The surface this antibody Fv covers on BtrV, a putative anti-sigma factor antagonist from Bordetella bronchiseptica, is mostly helical: a hydrophobic patch bordered by charged side chains and a short loop.

BtrV sequence: MKLTMDKIDGMLIACLQGVVNSANAEQLEAELAAQVDKGERRVVLDLGRLDYISSAGLRVVLLVAKQLRQVQGELVLCELKPHVREVFEISGFLSIFPVANSREAAAAAFKTALPR

Starting Fv: VH: QVQLVQSGAEVKKPGSSVKVSCKASGYTLDDYYISWVRQAPGQGLEYLGYIFPDFGVLNYNEKFKGRVTITADKSTSTAYMELSSLRSEDTAVYYCARSDFDDDGLSSFAVWGQGTMVTVSS VL: DVVMTQSPLSLPVTLGQPASISCRSSQSLLFYYGTNRLNWFQQRPGQSPRRLIYKATNLDSGVPDRFSGSGSGTDFTLKISRVEAEDVGVYYCMQDRSAPYTFGQGTKLEIK

Predicted structure:
Amino acid sequence: MKLTMDKIDGMLIACLQGVVNSANAEQLEAELAAQVDKGERRVVLDLGRLDYISSAGLRVVLLVAKQLRQVQGELVLCELKPHVREVFEISGFLSIFPVANSREAAAAAFKTALPR
Amino acid sequence: QVQLVQSGAEVKKPGSSVKVSCKASGYTLDDYYISWVRQAPGQGLEYLGYIFPDFGVLNYNEKFKGRVTITADKSTSTAYMELSSLRSEDTAVYYCARSDFDDDGLSSFAVWGQGTMVTVSS
Amino acid sequence: DVVMTQSPLSLPVTLGQPASISCRSSQSLLFYYGTNRLNWFQQRPGQSPRRLIYKATNLDSGVPDRFSGSGSGTDFTLKISRVEAEDVGVYYCMQDRSAPYTFGQGTKLEIK
């Protein structure tokens, strides 16, 4: 699992690559939570290079989204491959998260004004 | 150790509503789906819907859309199913069931409640 | 909706003999990562359903190993290697690949 981050126009773009499973989900949670603790409020999780996500990984995405809601932030997903999208769909979780087709489109998927 | 305990049997008149409760013990509702299934006397099993309480995610069987309402109260670890505009064909045992997560998604209906008999008669 | 068809609907079996129940779905239950979204339940007389098998082949905790599940795609089988008196009841297959989740009609297993 590899996580890279970039900040663009007040959004944190977290690009997640490879495999997320029970062996690395706790590390992923800690890294994303640290960004929310530092004050990031508009987070885009780019899944375009994600090959596999287990239920442990899905739980991390939910927990980070919950943490952001508590501080008036939002999590937007983008670049879902068909098989990854299907995992979110079968779990019923596509109704929870705004989804954008690309990082560039992600700004329009946030529902709240950017806090500055 | 994990149990789902449902409310007691109900006798209702046509046109009324019934609300069945399902209390979880041994865990919290936050991380699990609670599903509802019914079984008319001498018949098979029929899915009604589910709730994922932590985020309020709902799914309803379209057959019952408009008559079934599924809710949860996280503070009491209790899920509810309400069926309105009752008809005689709604006479059935109503079950709640818990779905778990595992490595590749949901693990449906792992634990079942004891059932609640709802009888609709005039 | 995905239609689930069980065969046979009535299954009389001699104690100690094997039993086999078939379940067919109108659509593939195969999911990404190679799993099949099919479950088997047992309902003993007067009791709530109990899950036996999930994801077509996984034996649930506390279920005797004389039960096994097999199959993929649209055709699935539940087997009991040696039927015991406590196995009397109705067996249901159920798909959770697509909402609404749907059950087979049930197979009533009886000791003859």
């Amino acid at each position: 699992m590899k996580l890279t981050m970039d900040k663009i126009d007040g959004m944190l773009i977290a690009c997640l690559q490879g495999v997320v499973n029970s062996a690395n989900a706790e590390q992923l949670e800690a890294e994303l939570a640290a960004q929310v603790d530092k004050g990031e409020r508009r987070v885009v999780l780019d899944l375009g290079r994600l090959d596999y996500i287990s239920s442990a990984g899905l739980r991390v995405v939910l927990l980070v989204a919950k943490q952001l809601r508590q501080v008036q932030g939002e999590l937007v997903l983008c670049e879902l491959k068909p098989h990854v999208r299907e995992v979110f769909e079968i779990s019923g979780f596509l109704s929870i998260f705004p989804v954008a087709n690309s990082r560039e489109a992600a700004a329009a998927a946030f529902k709240t004004a950017l806090p500055r | 150790q994990v149990q789902l305990v449902q409310s007691g049997a109900e006798v209702k008149k046509p046109g009324s509503s019934v609300k069945v409760s399902c209390k979880a013990s041994g865990y919290t509702l936050d991380d699990y789906y609670i599903s509802w299934v019914r079984q008319a006397p001498g018949q098979g099993l029929e899915y009604l819907g589910y709730i994922f309480p932590d985020f309020g995610v709902l799914n309803y069987n379209e057959k019952f859309k408009g008559r079934v309402t599924i809710t949860a109260d996280k503070s009491t670890s209790t899920a509810y199913m309400e069926l309105s505009s009752l008809r005689s064909e709604d006479t059935a045992v109503y079950y709640c069931a818990r779905s778990d997560f595992d490595d590749d998604g949901l693990s449906s209906f792992a634990v079942w409640g004891q059932g609640t008999m709802v009888t609709v008669s005039s | 909706d995905v239609v689930m068809t069980q065969s046979p609907l009535s299954l009389p079996v001699t104690l100690g003999q094997p039993a086999s129940i078939s379940c067919r779905s109108s659509q593939s239950l195969l999911f990404y990562y190679g799993t099949n979204r099919l479950n088997w339940f047992q309902q003993r007389p007067g009791q709530s359903p109990r899950r036996l098998i999930y994801k077509a082949t996984n034996l649930d905790s506390g279920v005797p190993d004389r039960f096994s599940g097999s199959g993929s795609g649209t055709d699935f089988t539940l087997k009991i290697s040696r039927v015991e008196a406590e196995d009397v009841g109705v067996y249901y297959c159920m798909q959770d690949r697509s909402a609404p989740y749907t059950f087979g009609q049930g197979t009533k297993l009886e000791i003859k």

All structures and outcomes here are computed predictions, plausible but never measured. Numbering runs sequentially along each chain and follows no antibody scheme. Each candidate is built on, and compared with, the current lead, initially the starting Fv.

## Candidate 1

What does heavy-chain p.Asp103Glu do in CDR-H3?

Prediction: The edit is neutral and is not kept. The longer acid still hydrogen-bonds to BtrV Ser55 through its backbone, which may explain why the extra length matters little.

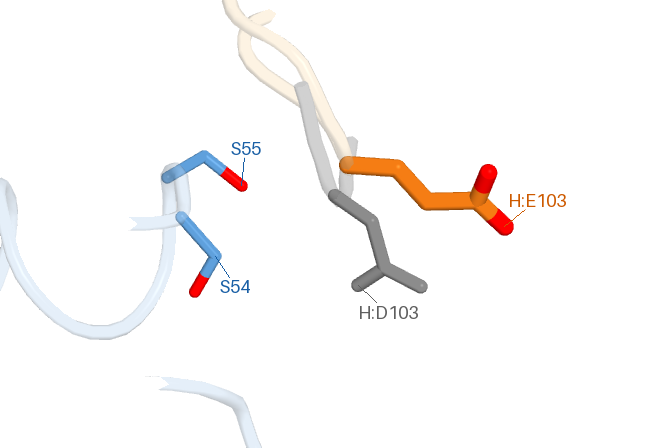
Heavy-chain p.Asp103Glu, with the old side chain gray, the new one orange, and BtrV Ser54 and Ser55 blue. The close-ups each come from a single predicted structure, whose polar contacts are dashed; the text follows the consensus of the predictions, so the two can differ.

## Candidate 2

How does a larger ring in CDR-H2, heavy-chain p.Phe55Trp, fare?

Prediction: Computed affinity rises, making this the current lead. Tryptophan retains phenylalanine's contacts with BtrV Leu62, Lys66, Arg69 and Ile96 and adds Ala65. Its broader face probably covers more of the hydrophobic residues and the carbon stems of the basic ones.

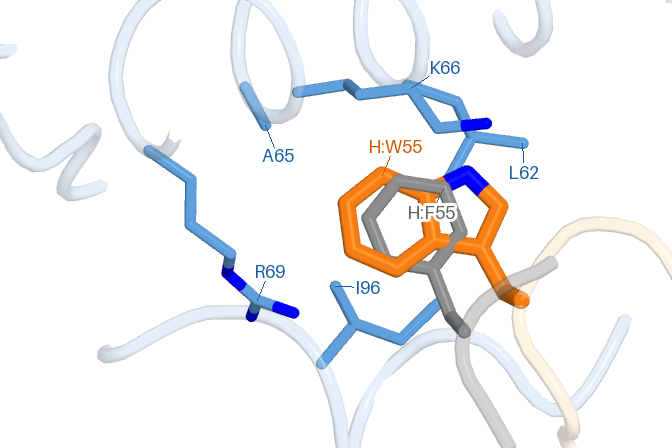
Heavy-chain p.Phe55Trp among BtrV Leu62, Ala65, Lys66, Arg69 and Ile96.

## Candidate 3

What comes of pairing heavy-chain p.Val57Leu with light-chain p.Arg37Met?

Prediction: The pair is neutral and is set aside. In CDR-H2, leucine adds BtrV Phe93 to valine's contacts with Gly92 and Ile96. In CDR-L1, methionine rests against BtrV Ile90, which arginine only grazes. Heavy-chain Phe52 loses BtrV Leu62, possibly offsetting these gains.

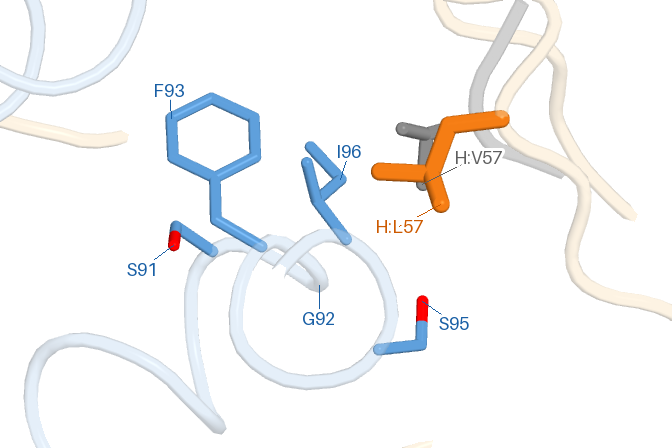
Heavy-chain p.Val57Leu near BtrV Gly92, Phe93 and Ile96.

## Candidate 4

What if heavy-chain p.Asp102Gln removes a CDR-H3 charge?

Prediction: This is expected to be a weaker binder. Both residues hydrogen-bond to BtrV Ser55 through their backbone, so the contacts offer no clear explanation.

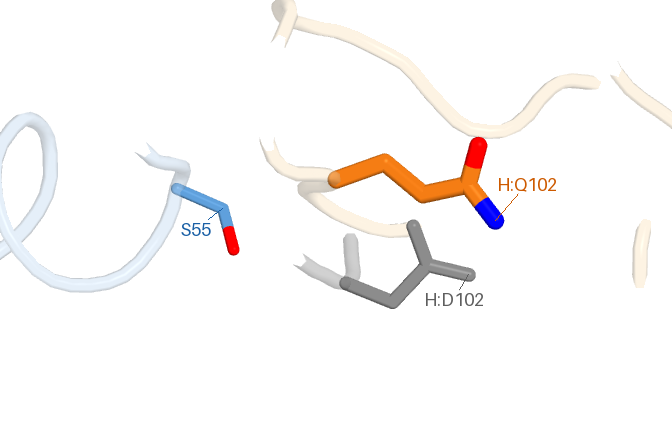
Heavy-chain p.Asp102Gln beside BtrV Ser55.

## Candidate 5

How does CDR-L1 respond to light-chain p.Tyr32Leu?

Prediction: Modelled affinity holds steady, and the current lead stays. Tyrosine lies against BtrV His83, while leucine only brushes His83, Glu86 and Val87, suggesting that the ring is dispensable.

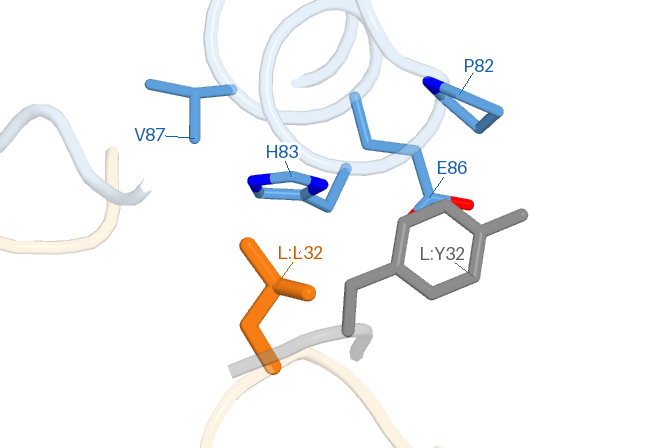
Light-chain p.Tyr32Leu near BtrV His83, Glu86 and Val87.

## Candidate 6

What happens with a small polar residue in CDR-H2, heavy-chain p.Trp55Ser?

Prediction: The edit is strongly deleterious, and no reliable binding pose emerges. Serine presumably cannot cover the surface that tryptophan spans across BtrV Leu62, Ala65, Lys66, Arg69 and Ile96.

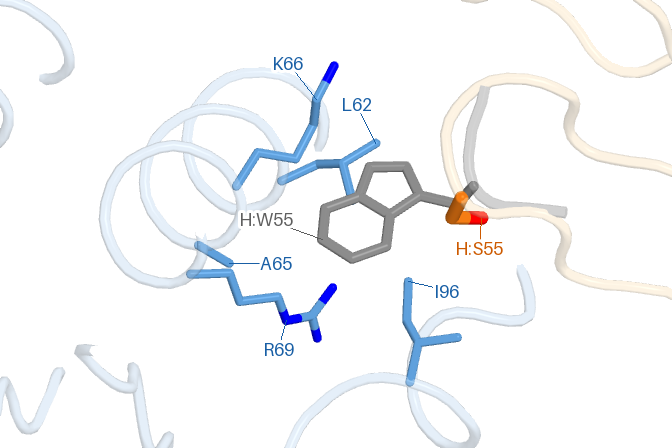
Heavy-chain p.Trp55Ser with BtrV Leu62, Ala65, Lys66, Arg69 and Ile96.

## Candidate 7

What do heavy-chain p.Tyr32His and p.Val57Leu do alongside light-chain p.Phe31Leu?

Prediction: The trio is predicted to bind better and becomes the current lead. Heavy-chain position 32, in CDR-H1, has no steady target contact before or after. Heavy-chain Leu57 adds BtrV Phe93, while light-chain Leu31 keeps BtrV Glu86 and Ile90 but gives up Val87. The leucines may fit better, but no edit can be credited alone.

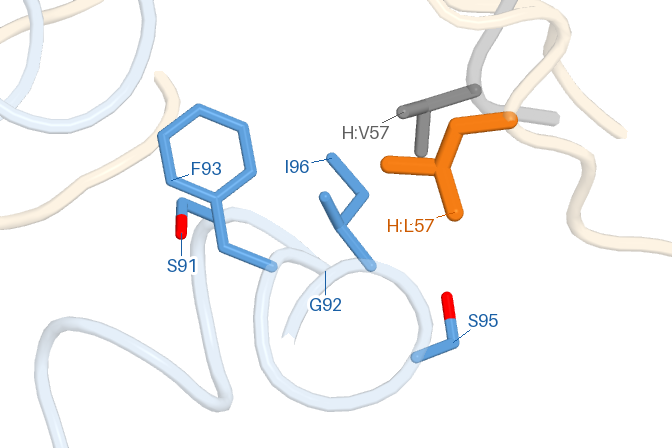
Heavy-chain p.Val57Leu beside BtrV Gly92, Phe93 and Ile96.

## Candidate 8

What if heavy-chain p.Gly105Val adds a side chain to CDR-H3?

Prediction: The effect is neutral, so glycine stays. Valine presses against BtrV Val87, Ile90 and Ser91, which glycine hardly reaches. Losses elsewhere, including heavy-chain Phe101 against BtrV Arg59, may cancel the gain.

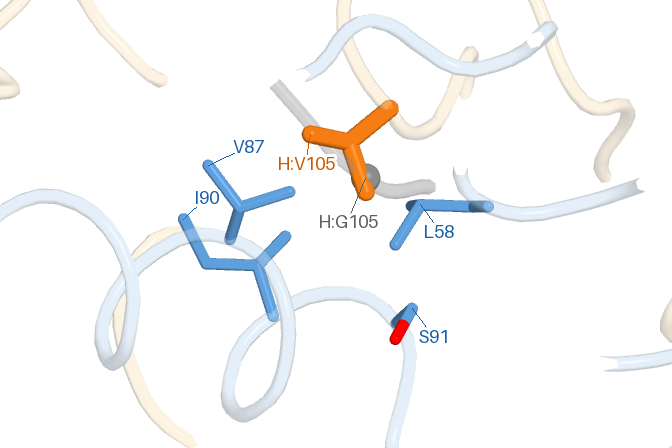
Heavy-chain p.Gly105Val near BtrV Val87, Ile90 and Ser91.

## Candidate 9

How does an amide compare with a ring in light-chain p.Tyr32Gln?

Prediction: Expected binding is about the same, and tyrosine stays. Glutamine preserves the contact with BtrV His83 and the backbone hydrogen bond to Glu86, adding packing against Pro82 and Glu86. This position appears tolerant.

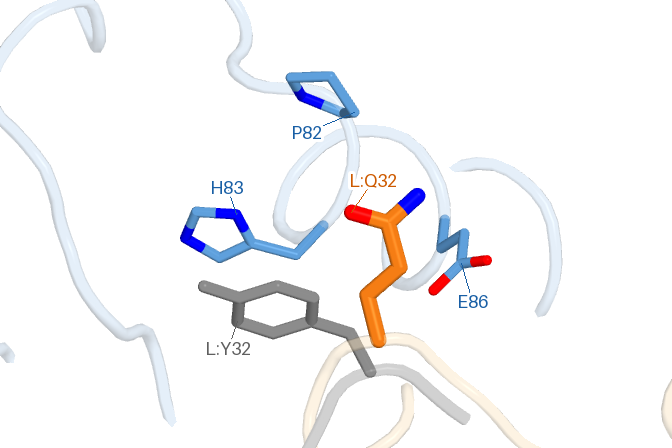
Light-chain p.Tyr32Gln beside BtrV Pro82, His83 and Glu86.

## Candidate 10

What follows when heavy-chain p.Asp31Glu joins the reversion light-chain p.Leu31Phe?

Prediction: Computed affinity falls. The CDR-H1 aspartate forms a salt bridge with BtrV Arg59, which glutamate only skims, while phenylalanine regains BtrV Val87. The lost bridge is a plausible cause, though neither edit is tested alone.

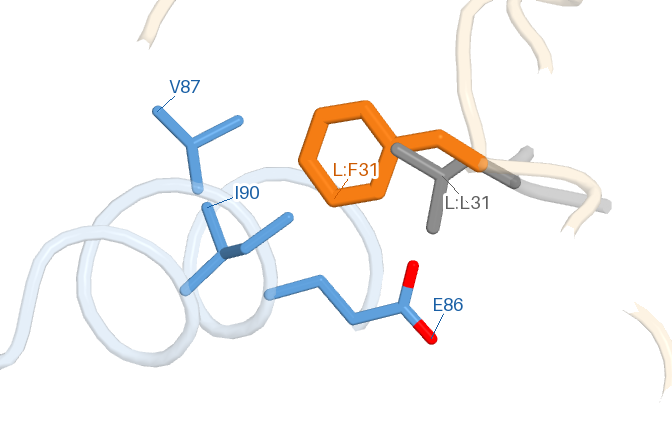
Light-chain p.Leu31Phe near BtrV Glu86, Val87 and Ile90.

## Candidate 11

What does heavy-chain p.Asp54His do in CDR-H2?

Prediction: The candidate is predicted to bind worse. Aspartate's salt bridge with BtrV Lys66 gives way to a hydrogen bond and packing. A largely uncharged histidine is probably a poorer partner for lysine.

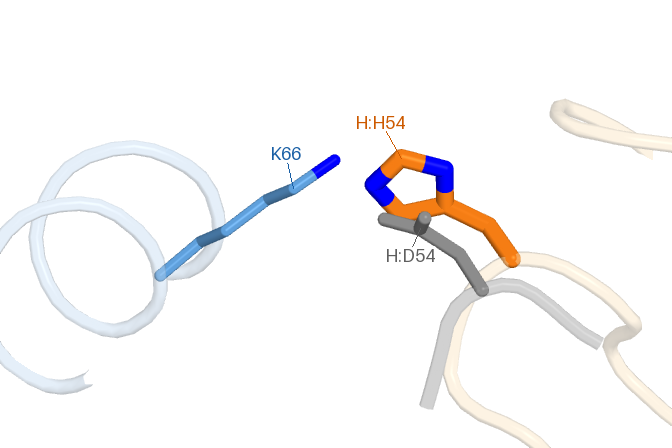
Heavy-chain p.Asp54His beside BtrV Lys66.

## Candidate 12

How does a hydrophobic swap in CDR-H3, heavy-chain p.Asp104Leu, turn out?

Prediction: It is deleterious. Aspartate only grazes BtrV Val87 and Ile90, and leucine makes no steady contact. The contacts explain little, though aspartate may support the loop's shape.

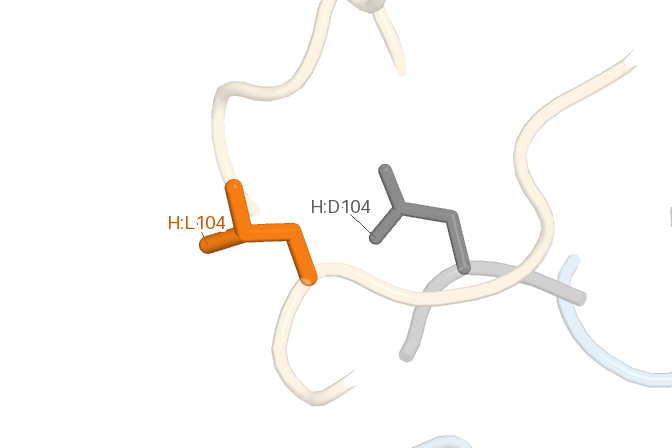
Heavy-chain p.Asp104Leu, with the old binder overlaid on the new pose.

## Candidate 13

What if heavy-chain p.Asp103Tyr replaces the neighbouring acid with a ring?

Prediction: A weaker binder is expected. In the current lead, aspartate hydrogen-bonds to BtrV Tyr52 and Ser55 and sits against Ser54. Tyrosine instead leans on BtrV Ser22 and Ala56. Unlike glutamate earlier, it loses the link to Ser55, perhaps because of its bulk.

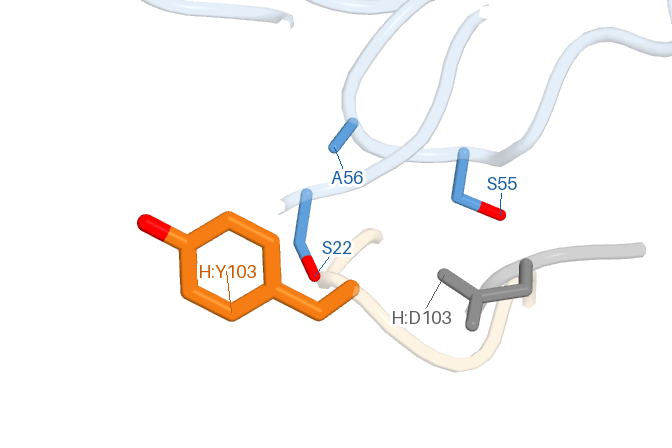
Heavy-chain p.Asp103Tyr near BtrV Ser22, Ser55 and Ala56, with the old binder overlaid on the new pose.

## Candidate 14

What does a positive charge in CDR-L1, light-chain p.Tyr33Lys, bring?

Prediction: The edit is slightly beneficial and joins the current lead. Tyrosine contacts BtrV Tyr52 and His83 and hydrogen-bonds to the Asp51 backbone, whereas lysine merely brushes Tyr52, His83, Glu86 and Val87. These lighter contacts do not explain the gain, although attraction to Glu86 might contribute.

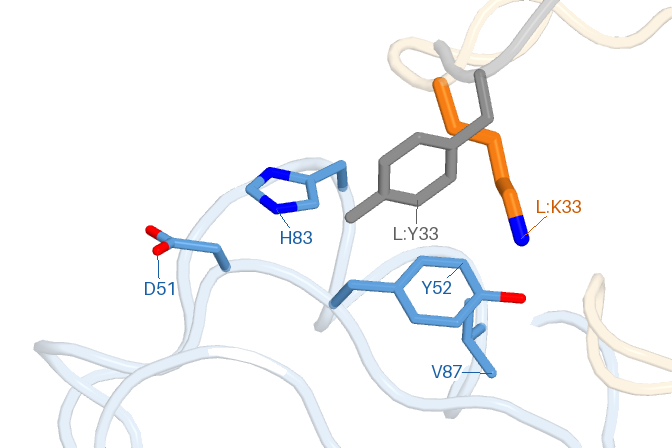
Light-chain p.Tyr33Lys among BtrV Asp51, Tyr52, His83 and Val87.

## Candidate 15

How do light-chain p.Thr35Asn and p.Arg37Met act together in CDR-L1?

Prediction: Modelled affinity rises, and both edits enter the current lead. Light-chain position 35 still has no steady target contact, and position 37 still just grazes BtrV Ile90. The benefit may be indirect, since heavy-chain Phe101 gains packing against BtrV Ser55 and Leu58. Neither edit's share is isolated.

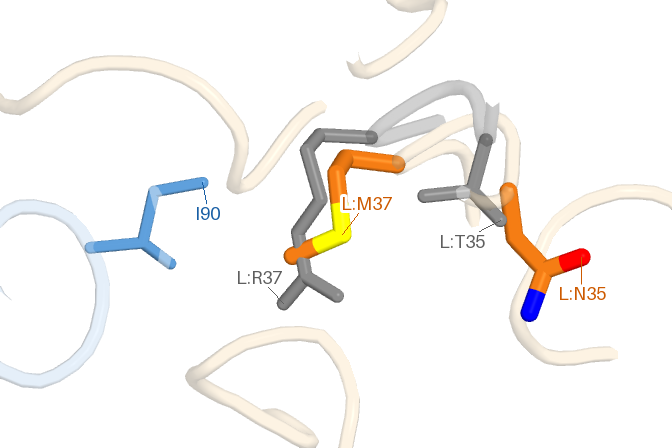
Light-chain p.Thr35Asn and p.Arg37Met with BtrV Ile90.

## Candidate 16

What is the effect of heavy-chain p.Tyr33Gln in CDR-H1?

Prediction: The candidate is predicted to bind far worse and cannot be placed confidently on the target. Tyrosine hydrogen-bonds to the backbone of BtrV Ser91, and glutamine may lack the reach and rigidity to replace it.

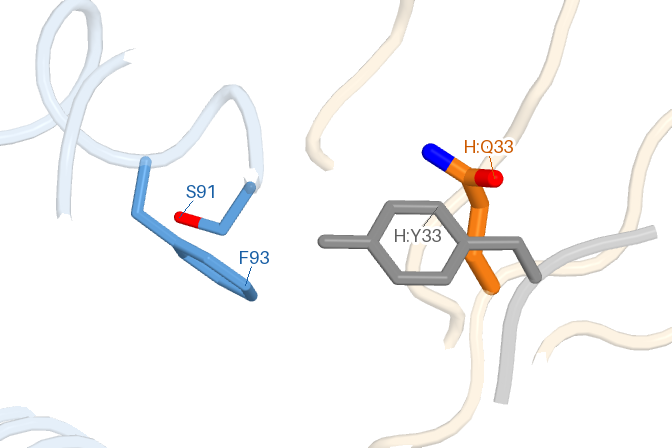
Heavy-chain p.Tyr33Gln with BtrV Ser91 and Phe93.

## Candidate 17

What happens when heavy-chain p.Trp55Phe accompanies light-chain p.Leu31Phe and p.Tyr32Gly?

Prediction: The combination is deleterious. Heavy-chain Phe55 meets the same residues as tryptophan with a smaller ring, and light-chain Phe31 regains BtrV Val87. Glycine loses tyrosine's contact with BtrV His83 and the backbone hydrogen bond to Glu86. Candidate 2 suggests that removing tryptophan contributes, but the other edits may too.

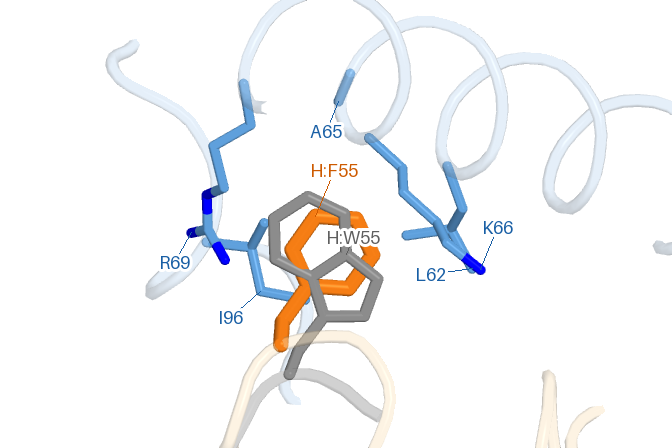
Heavy-chain p.Trp55Phe among BtrV Leu62, Ala65, Lys66, Arg69 and Ile96.

## Candidate 18

How does CDR-H3 respond to a long side chain, heavy-chain p.Gly105Met?

Prediction: Computed affinity falls sharply. Where glycine skims BtrV Val87, Ile90 and Ser91, methionine lies against Val87 and hydrogen-bonds to Ser55 through its backbone. Heavy-chain Phe101 loses BtrV Leu58 and Leu62, suggesting that methionine displaces the loop more than the smaller valine does.

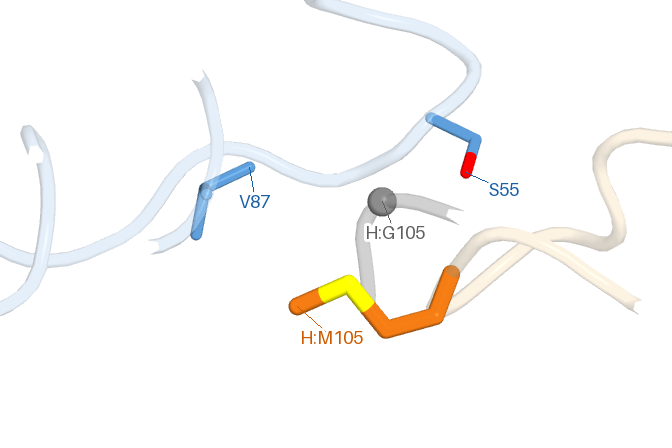
Heavy-chain p.Gly105Met near BtrV Ser55 and Val87, with the old binder overlaid on the new pose.

## Candidate 19

What comes of combining heavy-chain p.Leu57Tyr and p.Asp103Ser?

Prediction: This is expected to be a much weaker binder. Tyrosine keeps BtrV Gly92 but trades Ile96 for Ser95. Serine bonds to the BtrV Ile53 backbone in place of aspartate's partners, Tyr52 and Ser55. Heavy-chain Phe101 also loses BtrV Ser55 and Arg59, hinting at a wider shift that either edit could cause.

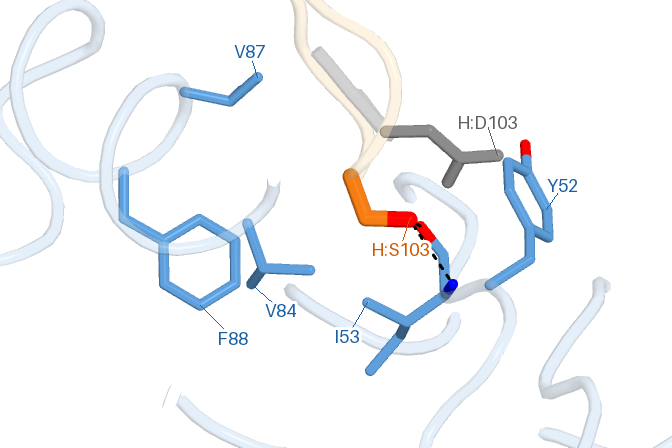
Heavy-chain p.Asp103Ser near BtrV Tyr52 and Ile53, with the old binder overlaid on the new pose.

## The resulting design

Candidate 15 is the best overall, with a confidently modelled interface and far better predicted binding than the start. It carries heavy-chain p.Tyr32His, p.Phe55Trp and p.Val57Leu, plus light-chain p.Phe31Leu, p.Tyr33Lys, p.Thr35Asn and p.Arg37Met.

Final Fv: VH: QVQLVQSGAEVKKPGSSVKVSCKASGYTLDDHYISWVRQAPGQGLEYLGYIFPDWGLLNYNEKFKGRVTITADKSTSTAYMELSSLRSEDTAVYYCARSDFDDDGLSSFAVWGQGTMVTVSS VL: DVVMTQSPLSLPVTLGQPASISCRSSQSLLLYKGNNMLNWFQQRPGQSPRRLIYKATNLDSGVPDRFSGSGSGTDFTLKISRVEAEDVGVYYCMQDRSAPYTFGQGTKLEIK

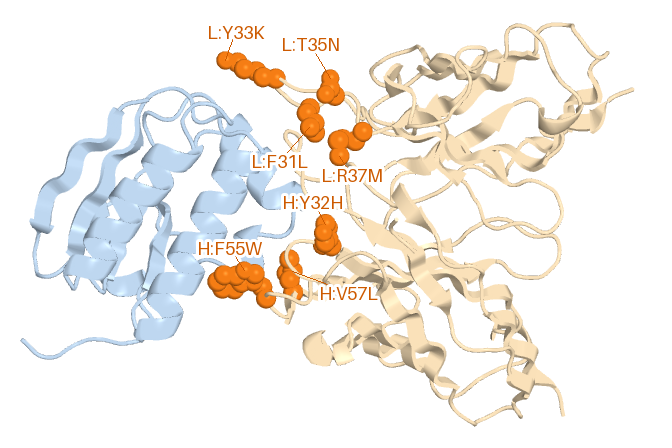
The final complex, with BtrV pale blue, the Fv pale orange and its edited side chains as orange spheres.

## What BtrV wants from a binder

The predictions favor a hydrophobic core supplied by the heavy chain. Heavy-chain position 55 prefers a large aromatic, tryptophan, over the patch around BtrV Leu62 and Ile96. Heavy-chain Phe52 and Phe101 cover BtrV Leu62 and Phe93, though neither is varied here. Leucine suits heavy-chain position 57 and light-chain position 31, at least in combination with other edits.

Around that core, they favor specific polar partners: heavy-chain Asp31 for BtrV Arg59, heavy-chain Asp54 for BtrV Lys66, heavy-chain Tyr33 for the BtrV Ser91 backbone, and an acid at heavy-chain position 103 beside BtrV Ser55. CDR-L1 offers more room for variation.

They disfavor shrinking heavy-chain Trp55, replacing heavy-chain Tyr33 with glutamine, removing the acids at heavy-chain positions 54 and 102 to 104, and putting a long side chain at heavy-chain position 105.